# An antibody Fv against the His29 loop region of organomercurial lyase

The binder, an antibody Fv, covered a loop and an adjoining acidic strand on organomercurial lyase from Actinomycetes, along with the N-terminal strand and a nearby nonpolar patch.

Target sequence: MQITVLTVPGCPNAPLARQRVTAALAGRHAEVDLVEVHDQAQAVEFGMTGSPTILLDGVDPLADEGAVPSVSCRLYRDEDGAVAGAPSVAALREALGGSGRPEQVAPGD

Starting design: VH: EVQLVQSGAEVKKPGESLKISCKGSGYNFDDSRIGWVRQMPGKGLEWMGDIFTGLGTTTYSEKFKVQVTISADKSISTAYLQWSSLKASDTAMYYCARIGDPYGEDQSTIFDYWGQGTLVTVSS VL: DIVMTQTPLSLSVTPGQPASISCRSSQSLQNFVGINLLHWYLQKPGQSPQLLIYKASNRASGVPDRFSGSGSGTDFTLKISRVEAEDVGVYYCSQSFELPPTFGQGTKVEIK

Predicted complex (target, then binder):
């Protein structure tokens, strides 16, 4: 599984996003890349809909319908209504368990 | 400076048990994975599995998951590879290697620091 | 599993001459954001492997600039611009694109 954390440079929520992704993984093996998005053109290219955006195999599992690429701040609401600058560990765990990954083509033996 | 120091060479007979060790220093041991890599005599490198030392979470190669156990004791910054019953085909060099810090470092399976290796010889 | 194929398997080089090693993967190693999860290691005689190049083209700390990596997708190359005596050993490519991480069969570089 490939996990991409998209942030603007100096995003104050980037450490929180990393911490919560790591906690949600609970020691499971995954490729995690931290990618800085410097302008609107890159936000469109990578699919960042506000900083931070978390992609699982290139797909944002928490995107609202109609979300648009943006370099602005993004806020997340958990099931209890609390607001933070990154998705909750619970939301990330659910997304990791429910993520749609393409069927793996025969691994190289 | 990051260092991984492995236990010394072992000469064993088939059917015996063995536990070899890899002690990490110079970094936060609990924030990384330690991988085990086998090199059979005159052969290439094979990943056997790894452990996230902070939680004890293991990932095994399908080839090795019923043959070996990977563990860690974070109180002494040490990872282990063990066999319950050695076979002559287990004769090889075994390396431990650090895989990046999951809390903010690259988490790709890149082996950035390696132990010196532990030669295990299994013969009757 | 992703099969990693190196060519040549053995290489004899006159000191000061260039060397080139090819690595091909059975599927693309390029992720969604364009990063190639292909790495190179050197195992000098009697030593453990050491990281040489990571993510196709980035030199690891302390690696001389005569080493360079290039390529993308399924085709990758390690180049040594001027081979020195200390560069002898076996070179391995590896992938971290998916589990299990796998290695090429190795390329032995010798001085002739």
């Amino acid at each position: 599984m490939q996990i991409t954390v998209l942030t603007v440079p100096g995003c104050p929520n980037a450490p929180l996003a990393r911490q919560r992704v790591t906690a949600a993984l609970a020691g499971r093996h995954a490729e995690v890349d931290l990618v800085e998005v410097h302008d609107q053109a890159q936000a469109v290219e990578f699919g960042m809909t506000g900083s931070p955006t978390i992609l699982l195999d290139g797909v944002d599992p928490l995107a609202d319908e109609g979300a648009v690429p943006s370099v602005s701040c993004r806020l997340y609401r958990d099931e209890d209504g609390a607001v933070a600058g990154a998705p909750s560990v619970a939301a990330l765990r659910e997304a990791l368990g429910g993520s749609g990954r393409p069927e793996q083509v025969a691994p190289g033996d | 400076e990051v260092q991984l120091v492995q236990s010394g060479a072992e000469v064993k007979k088939p059917g015996e048990s063995l536990k070899i060790s890899c002690k990490g220093s110079g970094y936060n041991f609990d924030d990384s994975r330690i991988g085990w890599v086998r090199q059979m005599p005159g052969k290439g490198l094979e990943w056997m599995g790894d452990i996230f030392t902070g939680l004890g979470t293991t990932t095994y190669s399908e080839k090795f998951k019923v043959q070996v156990t990977i563990s860690a004791d974070k109180s002494i910054s040490t990872a282990y590879l063990q066999w319950s019953s050695l076979k002559a085909s287990d004769t090889a060099m075994y390396y431990c290697a650090r895989i990046g810090d999951p809390y903010g470092e690259d988490q790709s399976t890149i082996f950035d620091y390696w132990g010196q290796g532990t030669l295990v010889t299994v013969s009757s | 599993d992703i099969v990693m194929t190196q060519t040549p398997l053995s290489l004899s080089v006159t000191p000061g001459q260039p060397a080139s090693i090819s690595c091909r993967s059975s599927q693309s190693l390029q992720n969604f954001v364009g990063i190639n999860l292909l790495h190179w290691y050197l195992q000098k005689p009697g030593q453990s492997p050491q990281l040489l190049i990571y993510k196709a083209s980035n030199r690891a700390s302390g690696v001389p600039d005569r080493f360079s990596g290039s390529g993308s997708g399924t085709d990758f190359t390690l180049k040594i611009s001027r081979v020195e005596a200390e560069d002898v050993g076996v070179y391995y490519c590896s992938q971290s694109f998916e589990l299990p991480p796998t290695f090429g069969q190795g390329t032995k570089v010798e001085i002739k």

All structures and changes in binding described here came from computation, not experiment. Binder residues are marked HC (heavy chain) or LC (light chain), and unmarked residues belong to the target. Numbering is sequential along each chain and follows no antibody scheme.

In the starting model, the heavy chain held the target loop from Ala26 to His29, while CDR-H3 and the light chain met the strand carrying Glu31 and Asp33. Each variant was made from and compared with the baseline, the best design at that point.

## The Gly27 loop and adjoining strands

HC R33A was predicted to weaken binding. The arginine in CDR-H1 had donated a hydrogen bond to the Gly27 backbone and rested against His29. The variant could not be placed reliably, but a methyl side chain would presumably provide neither contact.

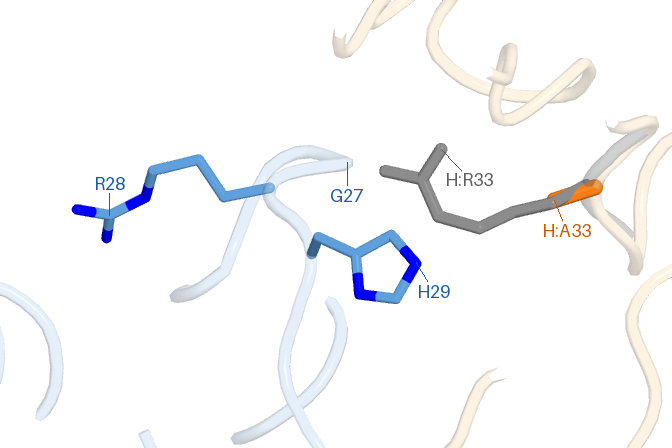
HC R33A is overlaid on the baseline pose near Gly27, Arg28 and His29, with the old side chain gray, the new one orange and target residues blue. Each close-up shows one of several predicted models, with close polar atoms joined by dashes; only those that persist from model to model count as bonds in the text.

Combining HC R33Y with LC V33I and LC E98Q weakened predicted binding. Besides the loop-binding arginine, this replaced a valine lying against Phe46 and a glutamate with no persistent target contact. The new arrangement was uncertain, and no single mutation could be blamed.

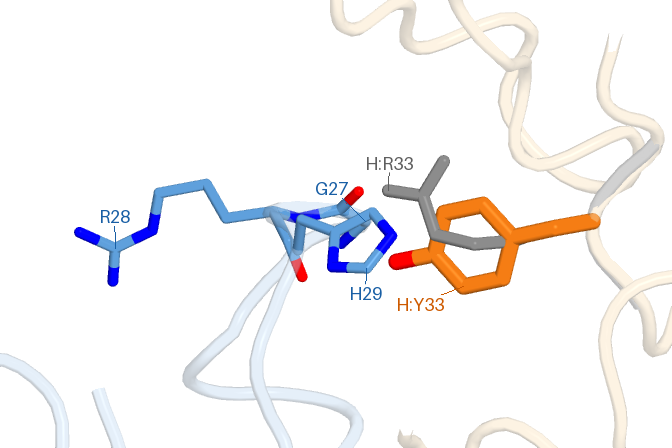
HC R33Y is overlaid on the baseline pose beside Gly27, Arg28 and His29.

HC T109S with LC N31Q was also predicted to weaken binding. HC Thr109 had formed hydrogen bonds with His29 and, through its backbone, Glu31, while LC Asn31 had bonded to Gln2 and Asp33. Both replacements kept their polar groups, so altered shape or reach may have mattered, although no dependable pose confirmed this.

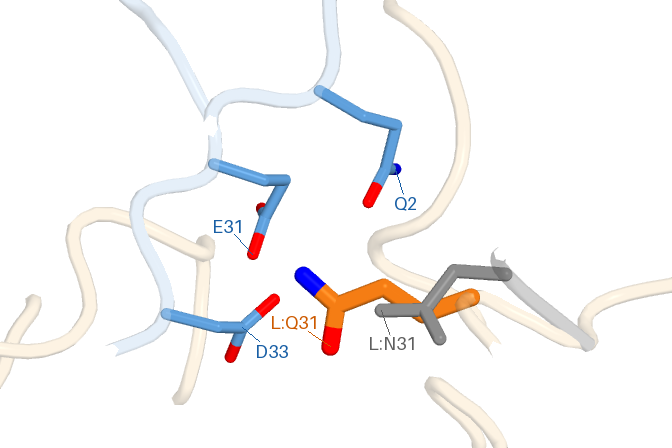
LC N31Q is overlaid on the baseline pose near Gln2, Glu31 and Asp33.

## The nonpolar patch and CDR-L3

With LC F32Q, modelled binding weakened. The phenylalanine in CDR-L1 had lain against the target's Leu55 and Gly58. Glutamine's placement was unresolved, but a flexible polar amide probably suited this patch less well than a broad nonpolar ring.

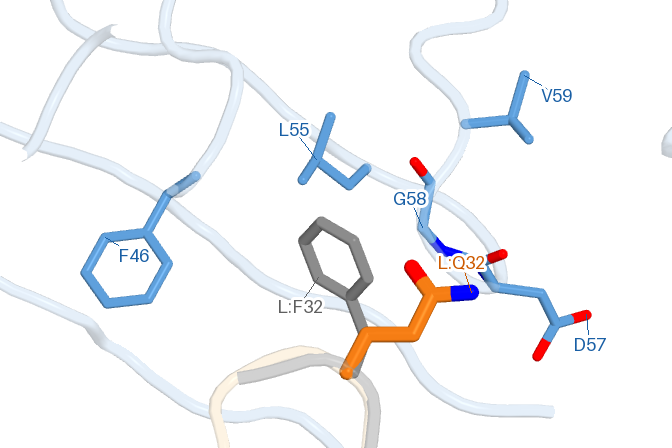
LC F32Q is overlaid on the baseline pose near the target's Phe46, Leu55 and Gly58.

The CDR-L3 pair LC S96G and LC E98Q was predicted to weaken binding. The serine had only grazed Glu31, and the glutamate had no regular partner on the target. These sparse contacts did not explain the result, and the variant gave no trustworthy pose.

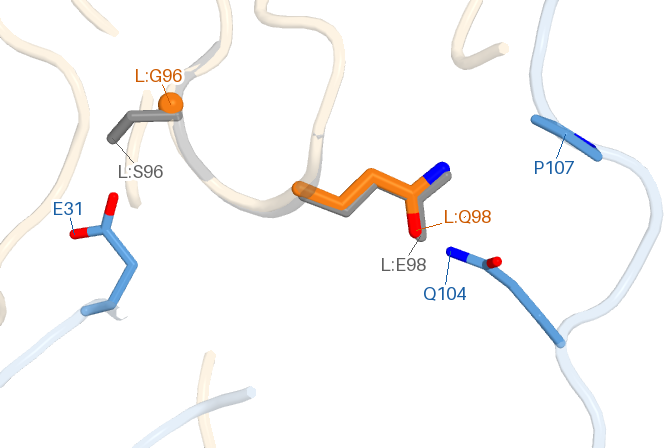
LC S96G and LC E98Q are overlaid on the baseline pose with Glu31, Gln104 and Pro107.

## Around His29 and the interface rim

Together, HC D50M, LC Q27V and LC E98T weakened computed binding. Of the original residues, only HC Asp50 had made a steady target contact, a hydrogen bond to His29 that methionine would be unlikely to replace. That loss was a plausible cause, but the pose was uncertain and the other mutations may have contributed.

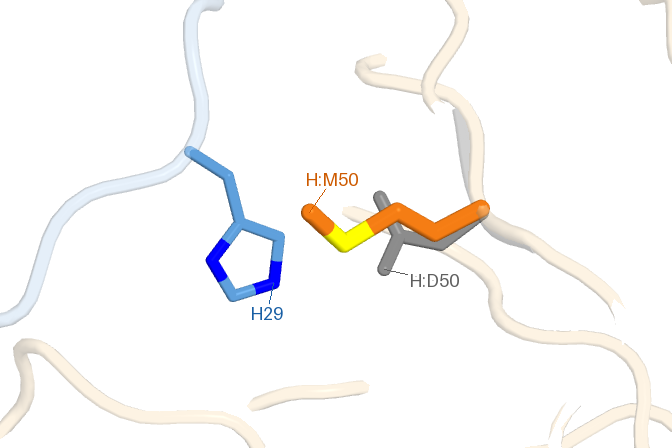
HC D50M is overlaid on the baseline pose beside His29.

For HC R33N, the prediction was weaker binding. Asparagine can donate hydrogen bonds, but it may have been too short to reach the Gly27 backbone as arginine had. Its own contacts could not be established.

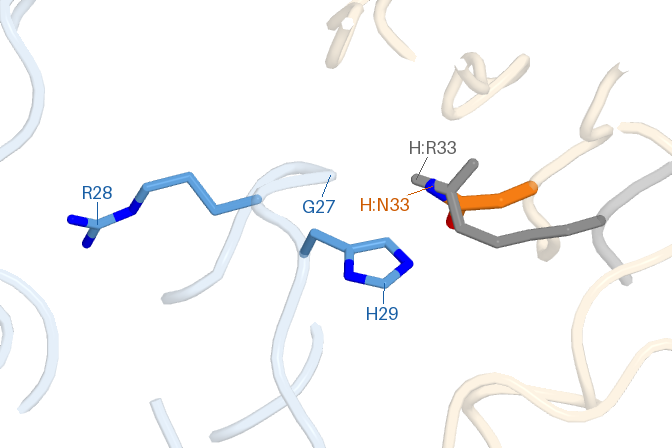
HC R33N is shown with Gly27, Arg28 and His29.

Pairing HC R33F with HC Q107T was predicted to weaken binding. Phenylalanine offered no side-chain donor for Gly27, and threonine was shorter than the glutamine that had leaned on Val32. Either change could have been costly, and no reliable structure emerged to separate them.

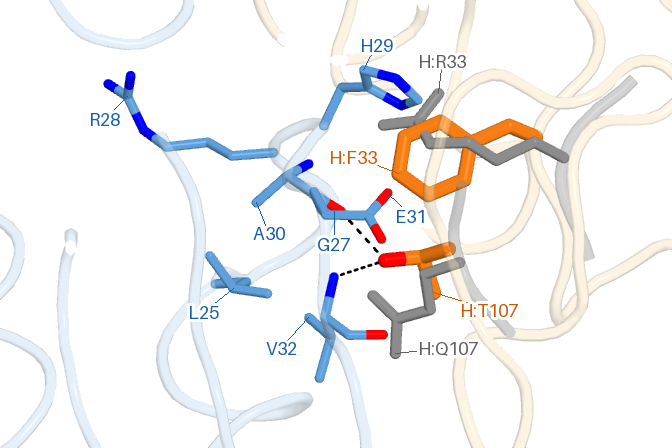
HC R33F and HC Q107T are shown with Gly27, His29, Val32 and neighbouring target residues.

On its own, LC E98Q weakened predicted binding. The contacts gave no explanation, since the glutamate had not consistently touched the target and the variant's pose was unsettled. The result did suggest that this mutation could have contributed to the losses in the earlier combinations containing it.

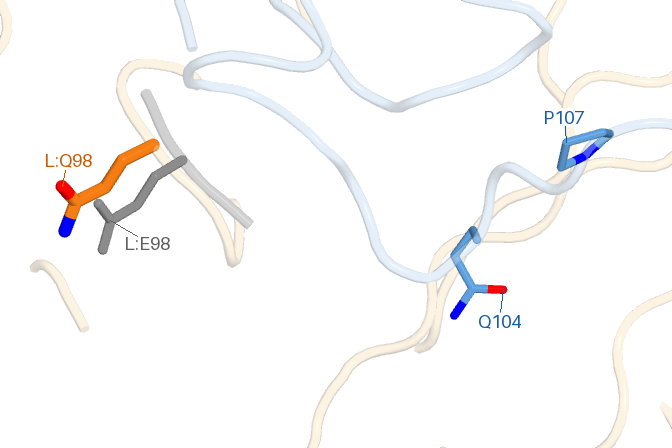
LC E98Q is shown with Gln104 and Pro107.

HC R33E was predicted to weaken binding, leaving the starting design as the baseline. A carboxylate cannot ordinarily donate a hydrogen bond to a backbone carbonyl, so arginine's link to Gly27 was probably lost, though the new geometry remained unclear.

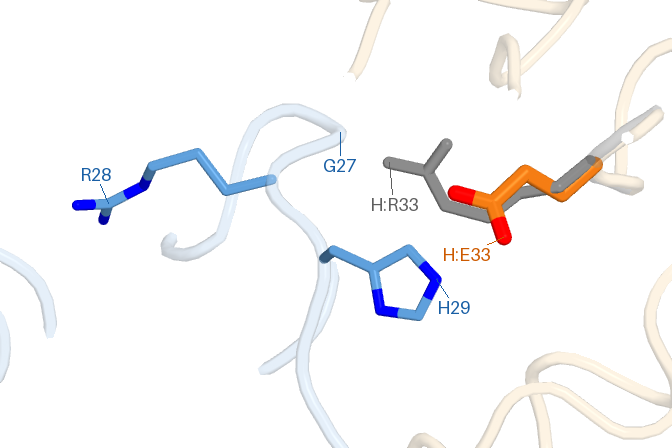
HC R33E is overlaid on the baseline pose near Gly27, Arg28 and His29.

## The backbone from Ala26 to Leu34

HC L55N with HC T109M was predicted to strengthen binding, and both mutations entered the baseline. Where leucine had simply touched Ala26, HC Asn55 made a hydrogen bond to its backbone. HC Met109 lay against His29 without threonine's hydrogen bonds. Elsewhere, HC Arg33 gained a bond to the Arg28 backbone, and the LC Phe97 backbone lost its bond to Gln2. Polar pairing with the exposed loop backbone may have outweighed the losses, but neither mutation was tested alone.

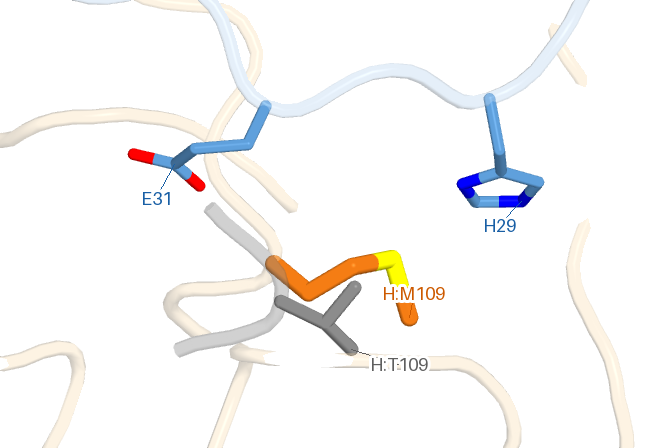
HC T109M is shown with His29 and Glu31.

On this baseline, HC R33D greatly weakened predicted binding. The arginine had by now bonded to the backbones of Gly27 and Arg28 as well as to His29. No credible pose was obtained for the variant, but a short acidic side chain seemed poorly equipped to sustain that network.

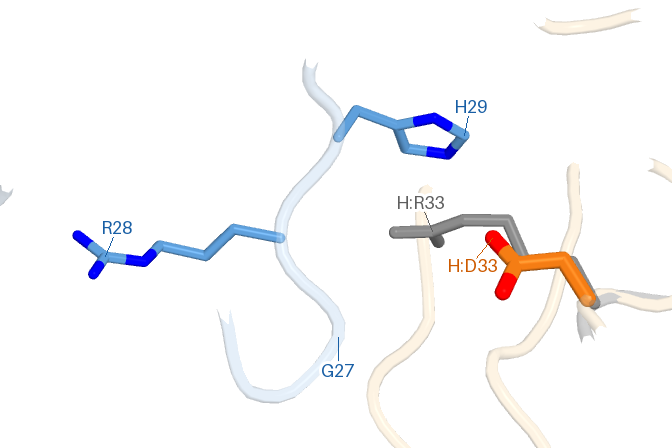
HC R33D is overlaid on the baseline pose next to Gly27, Arg28 and His29.

The combination of HC R33H, HC D106N and HC M109T strengthened modelled binding and was carried forward. HC His33 sat against Gly27 and kept the hydrogen bond to its backbone, while giving up arginine's other contacts. HC Asn106 preserved aspartate's bond to the Leu34 backbone, shifted its packing from Val32 to Asp33, and removed a negative charge that had probably repelled Asp33. The restored HC Thr109 bonded to His29 and Glu31.

In the light chain, LC Val33 gained contact with Thr4 and LC Phe97 recovered its bond to Gln2, whereas LC Asn31 lost its bond to Asp33. The improvement could not be assigned to any one mutation.

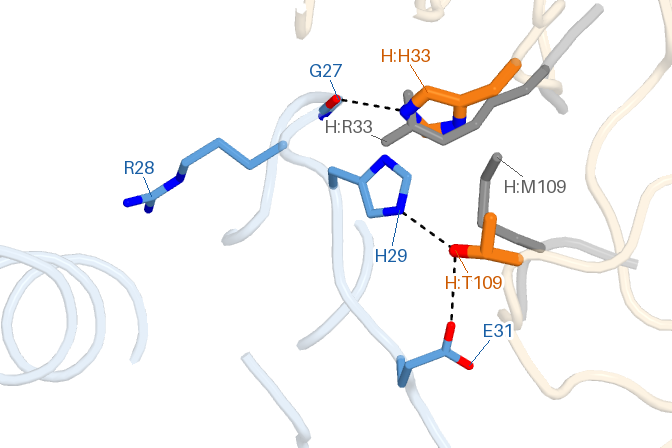
HC R33H and HC M109T are shown with Gly27, Arg28, His29 and Glu31.

HC F52L together with LC S96I was predicted to weaken binding sharply. The phenylalanine had covered Gly27, whose lack of a side chain lets a flat ring approach the backbone closely, and the serine had sat at the edge of Glu31. Leucine may have fitted the loop less well, or isoleucine may have crowded the acid, but the variant's pose was too uncertain to tell.

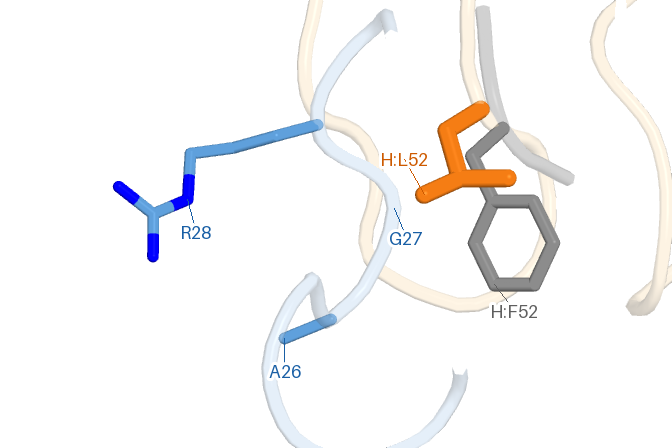
HC F52L is overlaid on the baseline pose beside Ala26, Gly27 and Arg28.

## The Glu31 and Asp33 side chains

LC L37K was predicted to strengthen binding and joined the baseline. Leucine had made only glancing contact with Gln2 and Glu31, whereas lysine formed salt bridges with Glu31 and Asp33. In addition, HC Gln107 gained a hydrogen bond to the Arg28 backbone, and LC Asn31 settled against Gln2 and regained its bond to Asp33. Because this mutation was made alone, the gain belonged to it, most likely through pairing a positive charge with the acidic strand.

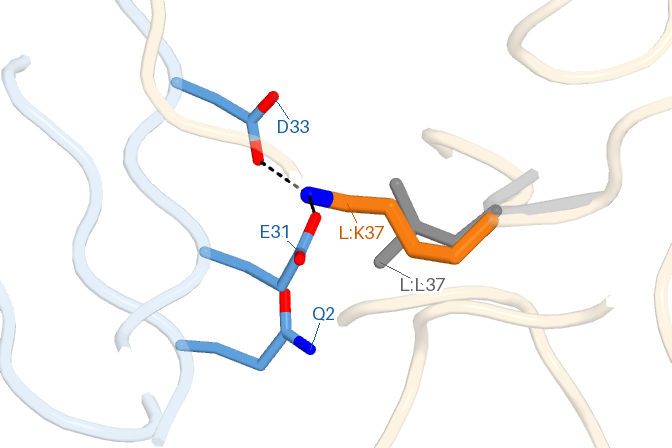
LC L37K is shown with Gln2, Glu31 and Asp33.

HC N55L, LC F32T and LC K37R together left predicted binding about the same, and the baseline was retained. LC Arg37 kept the salt bridges, lay against Gln2 and Glu31, and added a hydrogen bond to Gln2. However, HC Leu55 exchanged the Ala26 backbone bond for simple packing, and LC Thr32 reached only Gly58, where phenylalanine had also covered the target's Leu55 and Asp57. HC Ser108 lost its bond to Glu31, and LC Asn31 lost its packing against Gln2 and its bond to Asp33. Gains and losses may have cancelled.

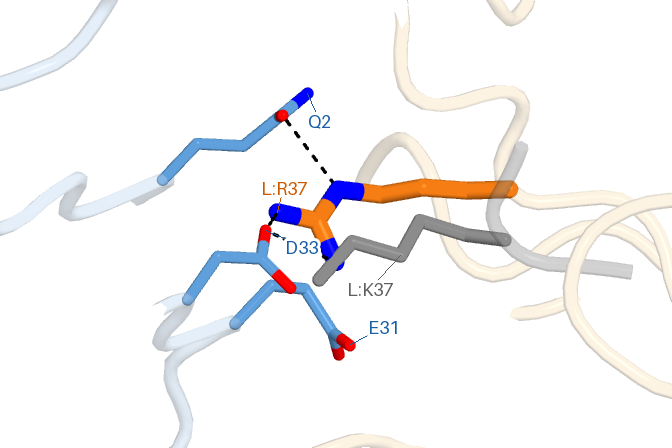
LC K37R is shown with Gln2, Glu31 and Asp33.

## The whole interface

The best design overall carried HC R33H, HC L55N, HC D106N and LC L37K, with HC position 109 back at its original threonine. It was predicted to bind far more strongly than the starting design, although its interface was modelled with only moderate confidence.

Final design: VH: EVQLVQSGAEVKKPGESLKISCKGSGYNFDDSHIGWVRQMPGKGLEWMGDIFTGNGTTTYSEKFKVQVTISADKSISTAYLQWSSLKASDTAMYYCARIGDPYGENQSTIFDYWGQGTLVTVSS VL: DIVMTQTPLSLSVTPGQPASISCRSSQSLQNFVGINKLHWYLQKPGQSPQLLIYKASNRASGVPDRFSGSGSGTDFTLKISRVEAEDVGVYYCSQSFELPPTFGQGTKVEIK

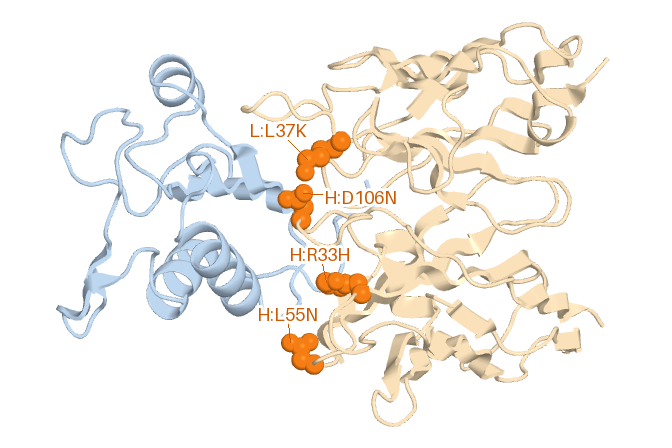
The final complex is shown with the target pale blue, the binder pale orange and the side chains that differ from the start as orange spheres.

Along the target loop, the predictions favored hydrogen-bond donors able to reach the backbone: histidine or arginine at HC 33 and, less certainly, asparagine at HC 55. They also favored keeping the ring of HC Phe52 over Gly27, with HC Asp50 and HC Thr109 as polar partners for His29, although those positions were changed only in combinations. At the acidic strand, the clearest preference was for a positive side chain at LC 37, and the best design paired this with a neutral amide at HC 106. The nonpolar patch was better served by phenylalanine than by glutamine at LC 32. The changes to avoid, on these predictions, were alanine, asparagine or an acid at HC 33 and the replacement of LC Glu98 by glutamine, which was unfavorable even without a steady target contact to lose.